Substitutions in a minibinder against a nucleotidyl transferase domain protein

The target is a polymerase nucleotidyl transferase domain-containing protein.

Target sequence: MGKTKTALDKEQVVRRTVERLREKIRVQEVILFGSRARGEGDEWSDLDLAVISPDFARMSHRRVMDLLVDVALAVDSSVEIRPYTPQDLKEARPTNFLGHIVAEGKVVYKDGRFRLAVRRSDRYEPAGR

Starting binder, the first template: MTEREFYRRLKRAIRHLPKAQRTLIWLVVFSVARRTGSPVGNTPAVRRELRSLFPELTEKIMRSV

Folding the sequences together gives this model.
């Protein structure tokens, strides 16, 4: 009954988050990181998402905050969005935080396509679109 | 302290705060690091900017990170 509930909730939350973000900004890439990416989180753990958008470079802190809060409240308040620009991604190094995210995180959206395995807990099923 | 450990500690330290406050704190932390080319961390620049937004709360938060 709830055996795969966390995985389905995670995928639903990611999809809804990106869809809501795309209403306002271009979303280039989204990387899931933190304990939820490693399968170590519980129901109270945040869903940590790094969002890469060129539009963040041209937005005030106030406007970014309003957008990210509105999206999280509309989708799931456990979502923690970390805004990055493509330049940040280009400059990522193993020694900085984004570099750790890139190395250890899971790309869940890129180039207009979700990379969510609806069957991540079942390795024999194809990745869904 | 590594950026990953700082991230973990800060996340724990602010978990109880309202979503808008948590979001703004993260925006400041990452924005300062990006602007200064510094690692994400408990830096004077981060503390200064957070203190201007949250005068009393910043000291409580940053003491543990």
């Amino acid at each position: 009954m709830g055996k795969t509930k966390t995985a389905l909730d995670k995928e639903q939350v990611v999809r809804r988050t990106v869809e809501r973000l795309r209403e306002k900004i271009r979303v280039q890439e989204v990387i899931l990181f933190g304990s939820r990416a490693r399968g170590e989180g519980d129901e109270w753990s945040d869903l940590d998402l790094a969002v890469i958008s060129p539009d963040f470079a041209r937005m005030s802190h106030r406007r970014v905050m309003d957008l990210l809060v509105d999206v999280a409240l509309a989708v799931d308040s456990s979502v923690e969005i970390r805004p990055y620009t493509p330049q940040d991604l280009k400059e990522a190094r193993p020694t900085n935080f984004l570099g750790h995210i890139v190395a250890e995180g899971k790309v869940v959206y890129k180039d207009g396509r979700f990379r969510l395995a609806v069957r991540r807990s079942d390795r024999y099923e194809p990745a869904g679109r | 302290m590594t950026e990953r450990e700082f991230y973990r500690r800060l996340k724990r330290a602010i978990r109880h705060l309202p979503k808008a406050q948590r979001t703004l704190i993260w925006l400041v932390v990452f924005s300062v690091a990006r602007r200064t080319g510094s690692p994400v961390g408990n830096t004077p620049a981060v503390r200064r900017e957070l203190r201007s937004l949250f005068p009393e709360l910043t000291e409580k938060i940053m003491r543990s990170v």

All structures and binding effects here are computational predictions, and only experiments could confirm them.

Problem: The starting binder has no reliable modelled position on the target, so its contacts are unknown. What does R4L + L27K, in binder helices 1 and 2 respectively, do?

Solution: Predicted binding is reduced, and the template stays. This design cannot be placed reliably either, so no contacts explain the drop.

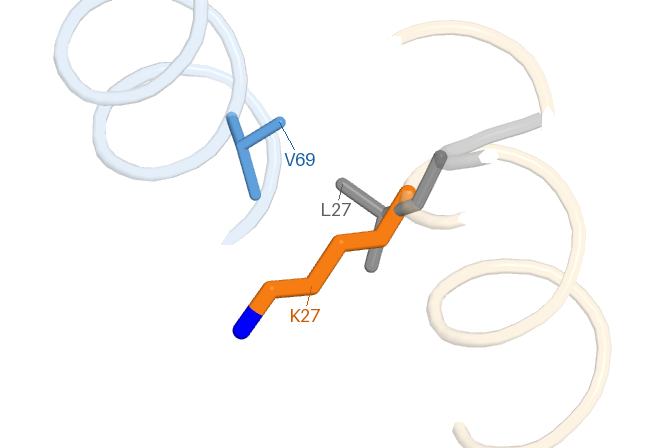
L27K near target V69, with the old binder laid onto the new pose, the old side chain gray, the new one orange and target residues blue. The close-ups each come from a single predicted structure, whose polar contacts are dashed; the text goes by what most predictions agree on, which may be fewer bonds.

Problem: How does T23V + L27R fare, at helix 2 positions that also have no established contacts?

Solution: It scores below the template and is dropped. Its placement remains uncertain, leaving the cause open.

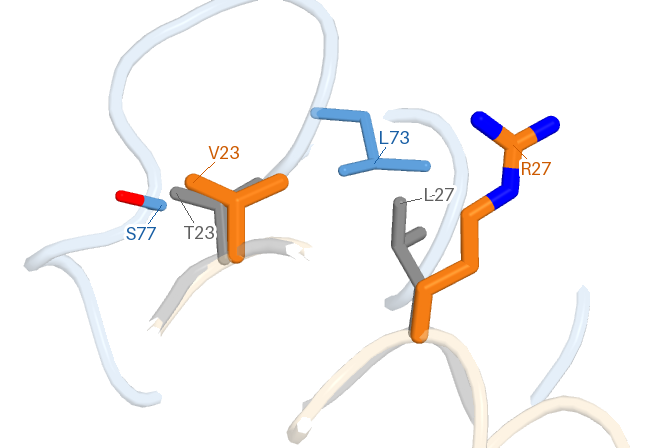
T23V + L27R near target L73 and S77, with the old binder laid onto the new pose.

Problem: F30Q trades an aromatic ring in helix 2, its partners unknown, for a polar amide. What follows?

Solution: Predicted binding is greatly improved, and this design becomes the template. The binder now takes a defined position, with Q30 hydrogen-bonding to the backbone of target P83 and resting against target Y84. Phenylalanine's side chain cannot make that bond, which may help anchor the helix.

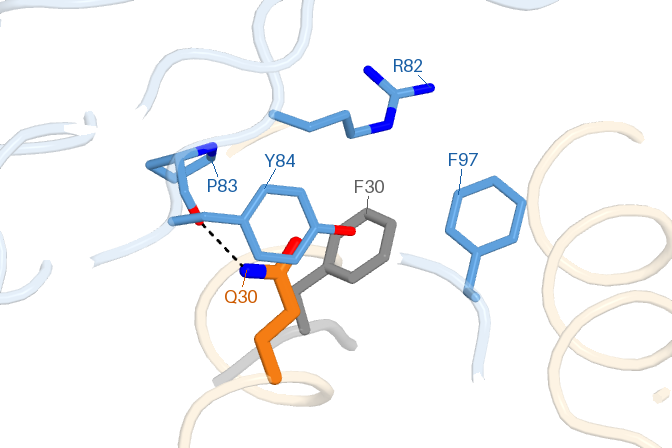
F30Q with target R82, P83, Y84 and F97.

Problem: Binder Y7, in helix 1, lies against target R82 and F97 and hydrogen-bonds to that arginine. Binder L24, in helix 2, touches target M65. What does Y7K + L24M do?

Solution: It is predicted to destabilize the complex severely and is discarded. No dependable placement remains. Lysine removes the ring and may be repelled by target R82, although L24M could contribute too.

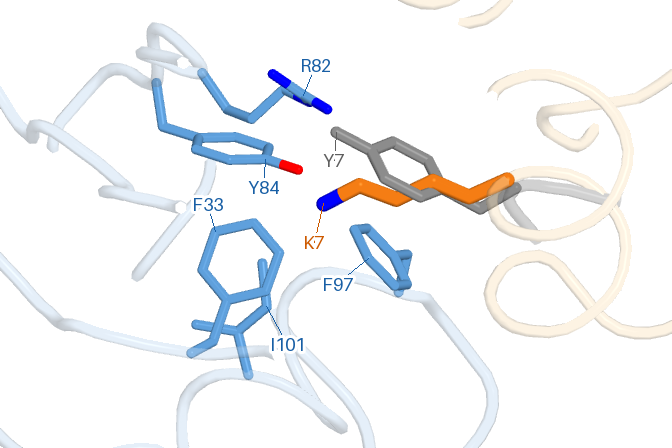
Y7K laid onto the earlier pose, near target F33, R82, Y84 and F97.

Problem: Binder L27 sits against target H61, V64, M65 and P83. What happens with L27G?

Solution: The design scores far below the template and loses its defined position, so L27 stays. Glycine probably leaves this largely nonpolar patch uncovered, and may also loosen helix 2.

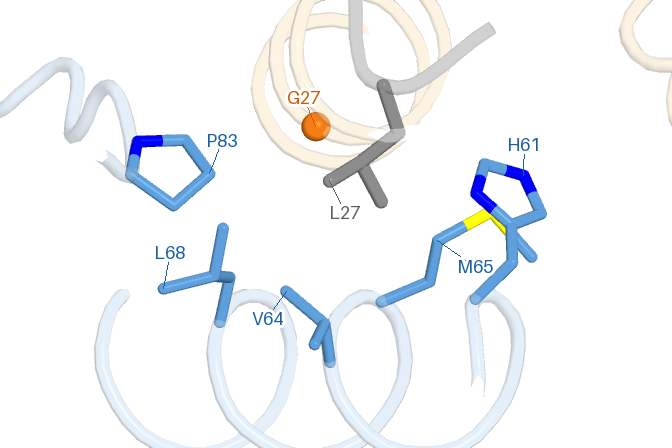
L27G with target H61, V64, M65 and P83.

Problem: Binder K11, in helix 1, forms salt bridges with target D46 and D48, close to the positive target R82. Binder S31, in helix 2, only grazes target H61. How does K11Q + S31N compare?

Solution: Predicted binding is sharply reduced, and the template is kept. The binder no longer settles convincingly on the target. Neutral glutamine cannot form salt bridges, a plausible cause, though S31N is not tested separately.

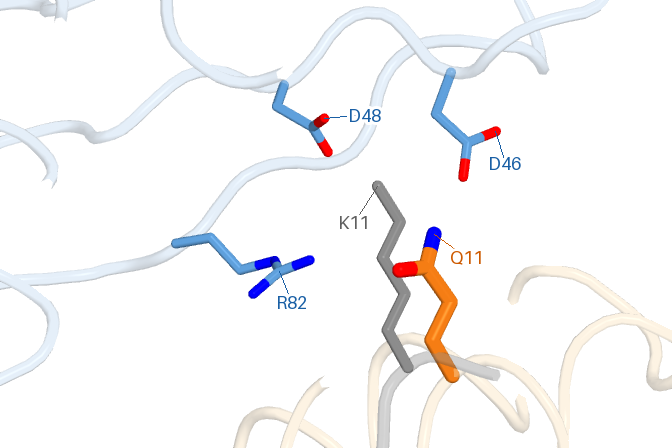
K11Q with target D46, D48 and R82.

Problem: Binder E3, in helix 1, touches target N96 and hydrogen-bonds to the backbone of target F97. What is the effect of E3I?

Solution: It scores below the template and is set aside. Isoleucine contacts target T95, F97 and H100, but the hydrogen bond disappears, and binder R4, T23 and L27 each lose some packing. Nonpolar contact apparently cannot replace that bond.

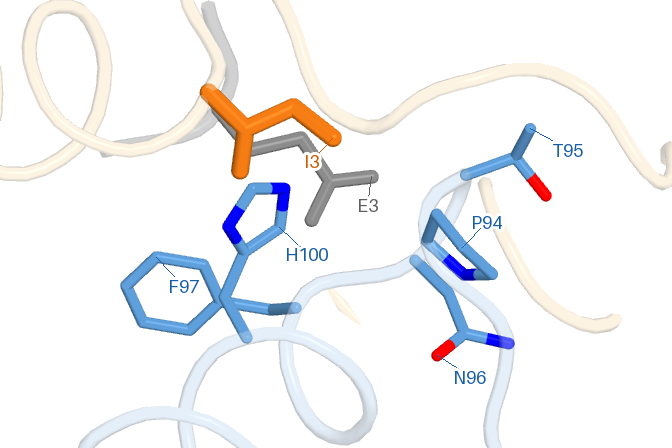
E3I near target T95, N96, F97 and H100, with the old binder laid onto the new pose.

Problem: Binder Q30 hydrogen-bonds to the backbone of target P83 and leans on target Y84. What does Q30K do?

Solution: It is predicted to destabilize the complex, so Q30 stays. Lysine still touches target Y84 and pairs with target D88, while binder R34 pairs with target E91. However, the backbone bond is gone, as is the bond from binder Y7 to target R82. Those bonds seem to be worth more here than the new salt bridges.

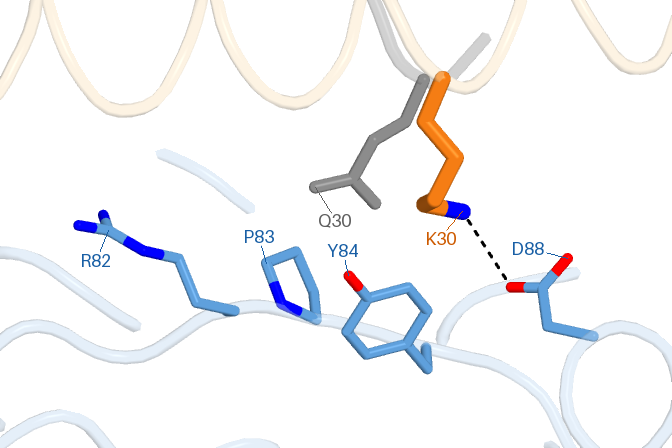
Q30K with target R82, P83, Y84 and D88.

Problem: Binder R4 touches and hydrogen-bonds to target H100, and forms a salt bridge with target E104. How does R4P fare?

Solution: Predicted binding is improved, and R4P joins F30Q in the template. Proline nestles against target N96, F97 and H100. Binder R15 gains a salt bridge to target D46, and binder W26 reaches target F97, although binder Y7 loses its bond to target R82 and binder Q30 its contact with target Y84. Proline is often tolerated in a helix's first turn, and its compact ring may let the binder seat better.

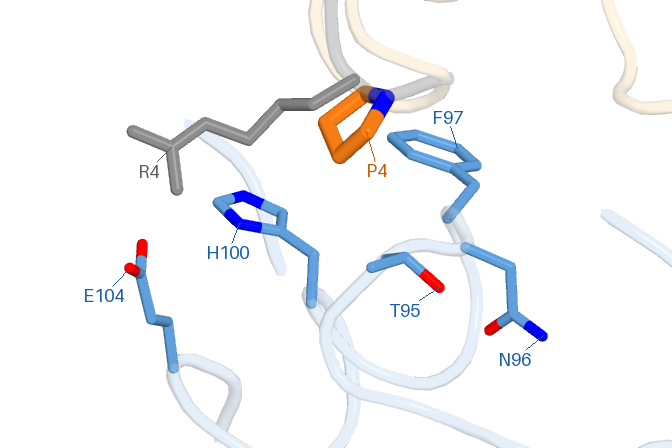
R4P with target N96, F97, H100 and E104.

Problem: Binder K11 still pairs with target D46 and D48, near the like charge of target R82. What comes of K11H?

Solution: The design scores below the template and is not kept. Histidine merely brushes target R82, and the salt bridges vanish. Being shorter and mostly neutral, it is probably a poor partner for the aspartates.

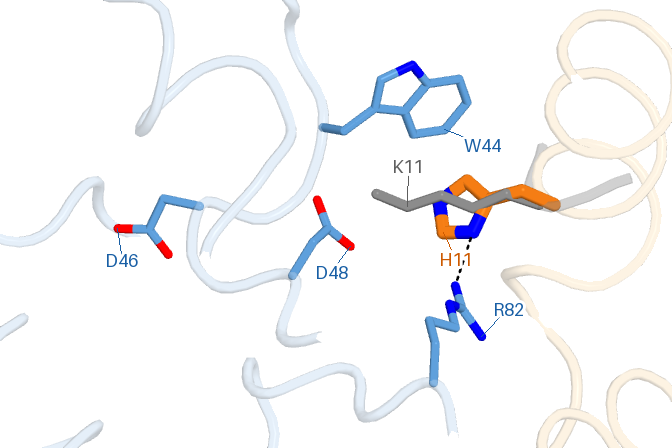
K11H with target D46, D48 and R82.

Problem: With P4 in the template, binder L27 still meets target H61, V64, M65 and P83. What does L27G do in this setting?

Solution: Predicted binding is again greatly reduced, with no trustworthy placement, and the template stands. The gain in helix 1 evidently cannot make up for removing the leucine.

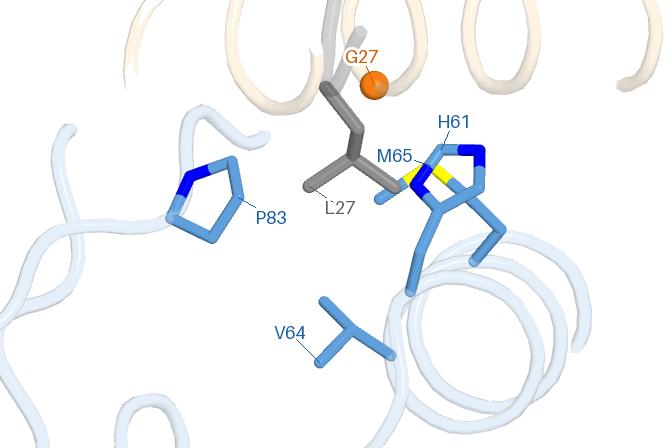
L27G beside target H61, V64, M65 and P83.

Problem: Binder E3 touches target N96 and F97 and hydrogen-bonds to the latter's backbone. Binder A20, in helix 2, touches target M65. What is the effect of E3D + A20K?

Solution: The pair is predicted to stabilize the complex substantially, and both substitutions enter the template. D3 keeps the backbone bond and contacts target F97 and H100. K20 lies along target M65 and V69 and forms a salt bridge with target D66. Binder Y7 now also touches target F33 and hydrogen-bonds to target D48. The added charge pair and a better-seated helix 1 may both help, but neither substitution is tested alone.

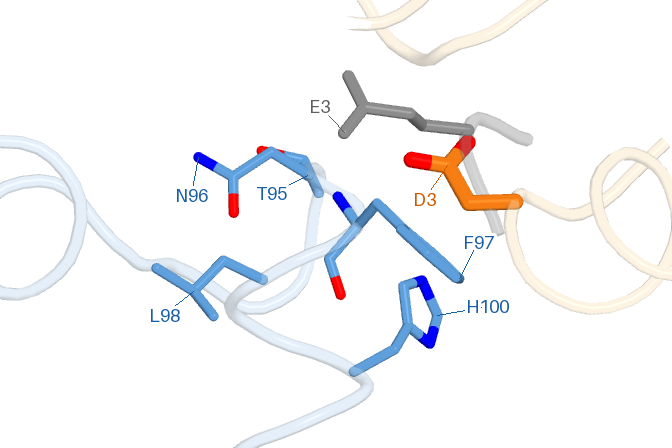
E3D with target N96, F97 and H100.

Problem: Binder Y7 now sits among target F33, D48, R82 and F97, hydrogen-bonding to the aspartate and the arginine. How does Y7L fare?

Solution: It scores far below the template and cannot be placed with confidence, so Y7 stays. Leucine is hydrophobic but lacks the flat ring and hydroxyl that appear to suit this partly aromatic, partly charged site.

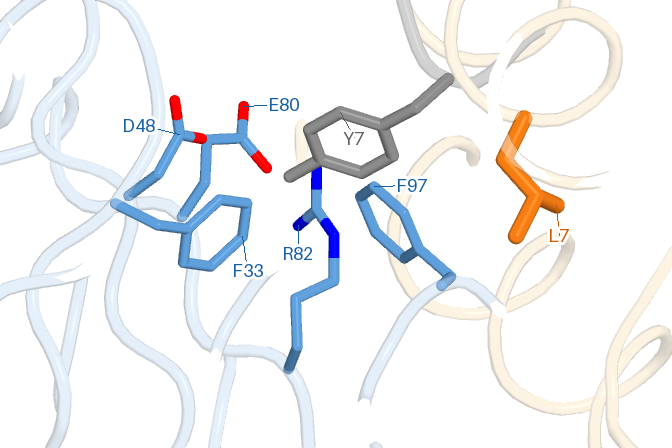
Y7L with target F33, D48, R82 and F97.

Problem: Binder D3 touches target F97 and H100 and bonds to the former's backbone, while binder Y7 occupies the site just described. What does D3E + Y7E do?

Solution: Predicted binding is reduced, and neither substitution is kept. E3 retains the backbone bond. E7 touches target F97 and forms a salt bridge with target R82, but does not contact target F33 or D48. That charge pair may partly offset the missing ring, though the two substitutions' effects cannot be separated.

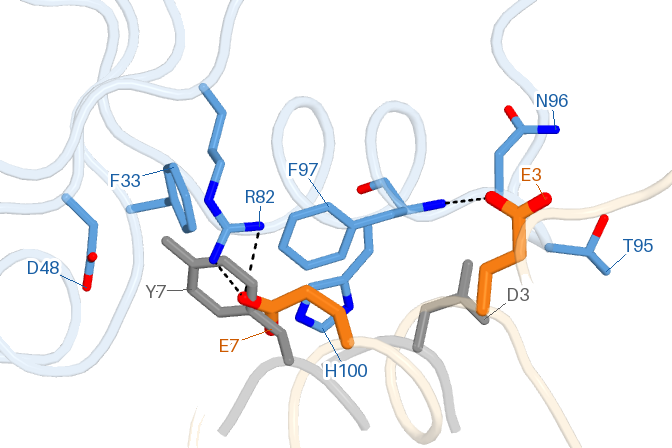
D3E + Y7E with target F33, D48, R82, N96, F97 and H100.

Problem: L27R puts a long, charged side chain where the binder's leucine meets target H61, V64, M65 and P83. What follows?

Solution: It is predicted to destabilize the complex severely, and the template stays. No reliable arrangement emerges. Crowding arginine into this mostly nonpolar patch would likely bury its charge without a partner.

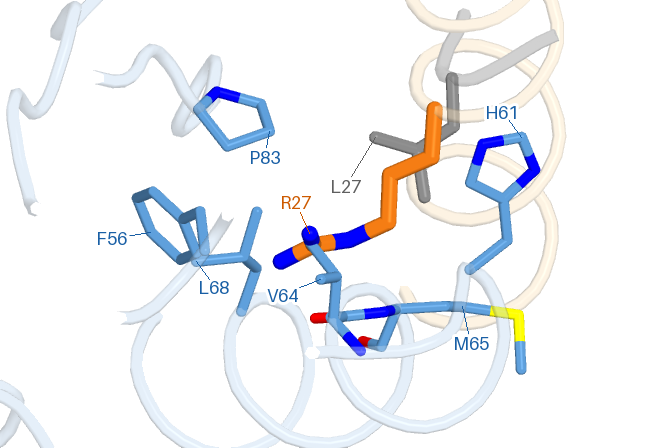
L27R laid onto the earlier pose, near target H61, V64, M65 and P83.

Problem: Binder P4 rests on target H100, and binder W26, in helix 2, on target R82 and F97. How does P4E + W26F compare?

Solution: It scores below the template and is dropped. E4 still touches target H100 but approaches the negative target E104, while F26 keeps only target R82. Binder Y7 also loses its hold on target F33 and D48. Charge repulsion, the smaller ring or both could be responsible.

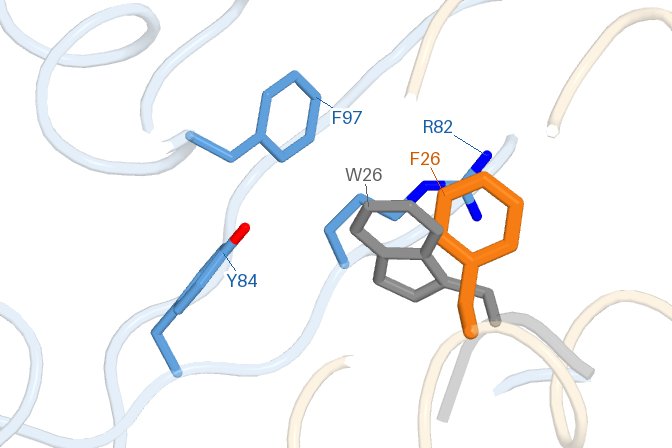
W26F with target R82, Y84 and F97.

Problem: Binder T23 lies against target M65 and V69. What does T23Y do?

Solution: Predicted binding is reduced, so T23 stays. Tyrosine leaves target M65, contacts target L68, V69, E80 and I81, and hydrogen-bonds to the backbone of target V79 and I81. These seemingly favorable contacts do not explain the result.

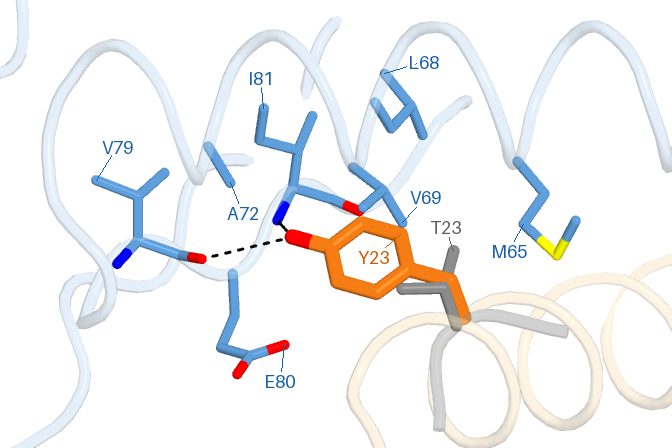
T23Y with target M65, L68, V69, V79, E80 and I81.

The best design overall carries E3D + R4P + A20K + F30Q. Its predicted binding is greatly improved over the start, and its interface is modelled with confidence.

Final sequence: MTDPEFYRRLKRAIRHLPKKQRTLIWLVVQSVARRTGSPVGNTPAVRRELRSLFPELTEKIMRSV

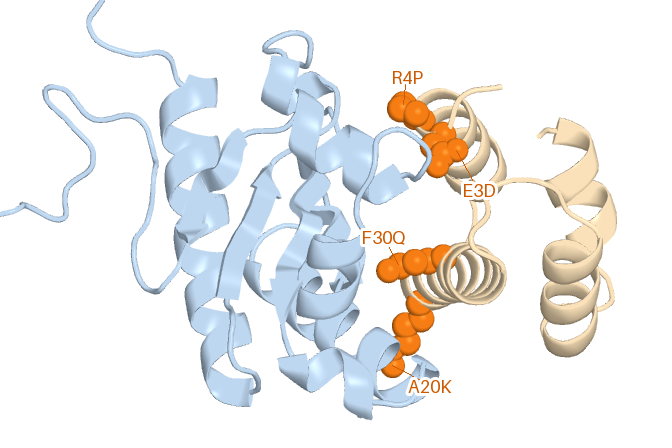
The whole final complex, with the target pale blue, the binder pale orange and side chains that differ from the start as orange spheres.

On binder helix 1, the predictions favor an acidic hydrogen-bond acceptor at position 3 for the backbone of target F97, and proline at 4 against target H100. They favor tyrosine at 7 among target F33, D48, R82 and F97, and lysine at 11 for target D46 and D48.

On helix 2, they favor leucine at 27 on the patch around target V64 and M65, and glutamine at 30 for the backbone of target P83. Lysine at 20, facing target D66, and tryptophan at 26 also look useful, though each is changed only alongside another residue. Binder R15, K19, R22 and R34 add modelled salt bridges but are never varied.

The predictions argue against glycine or a positive charge at binder position 27, losing the tyrosine at 7, neutralizing 11, a nonpolar residue at 3 and a bulky ring at 23. They also disfavor trading a hydrogen bond to the target's backbone for extra packing or a new salt bridge.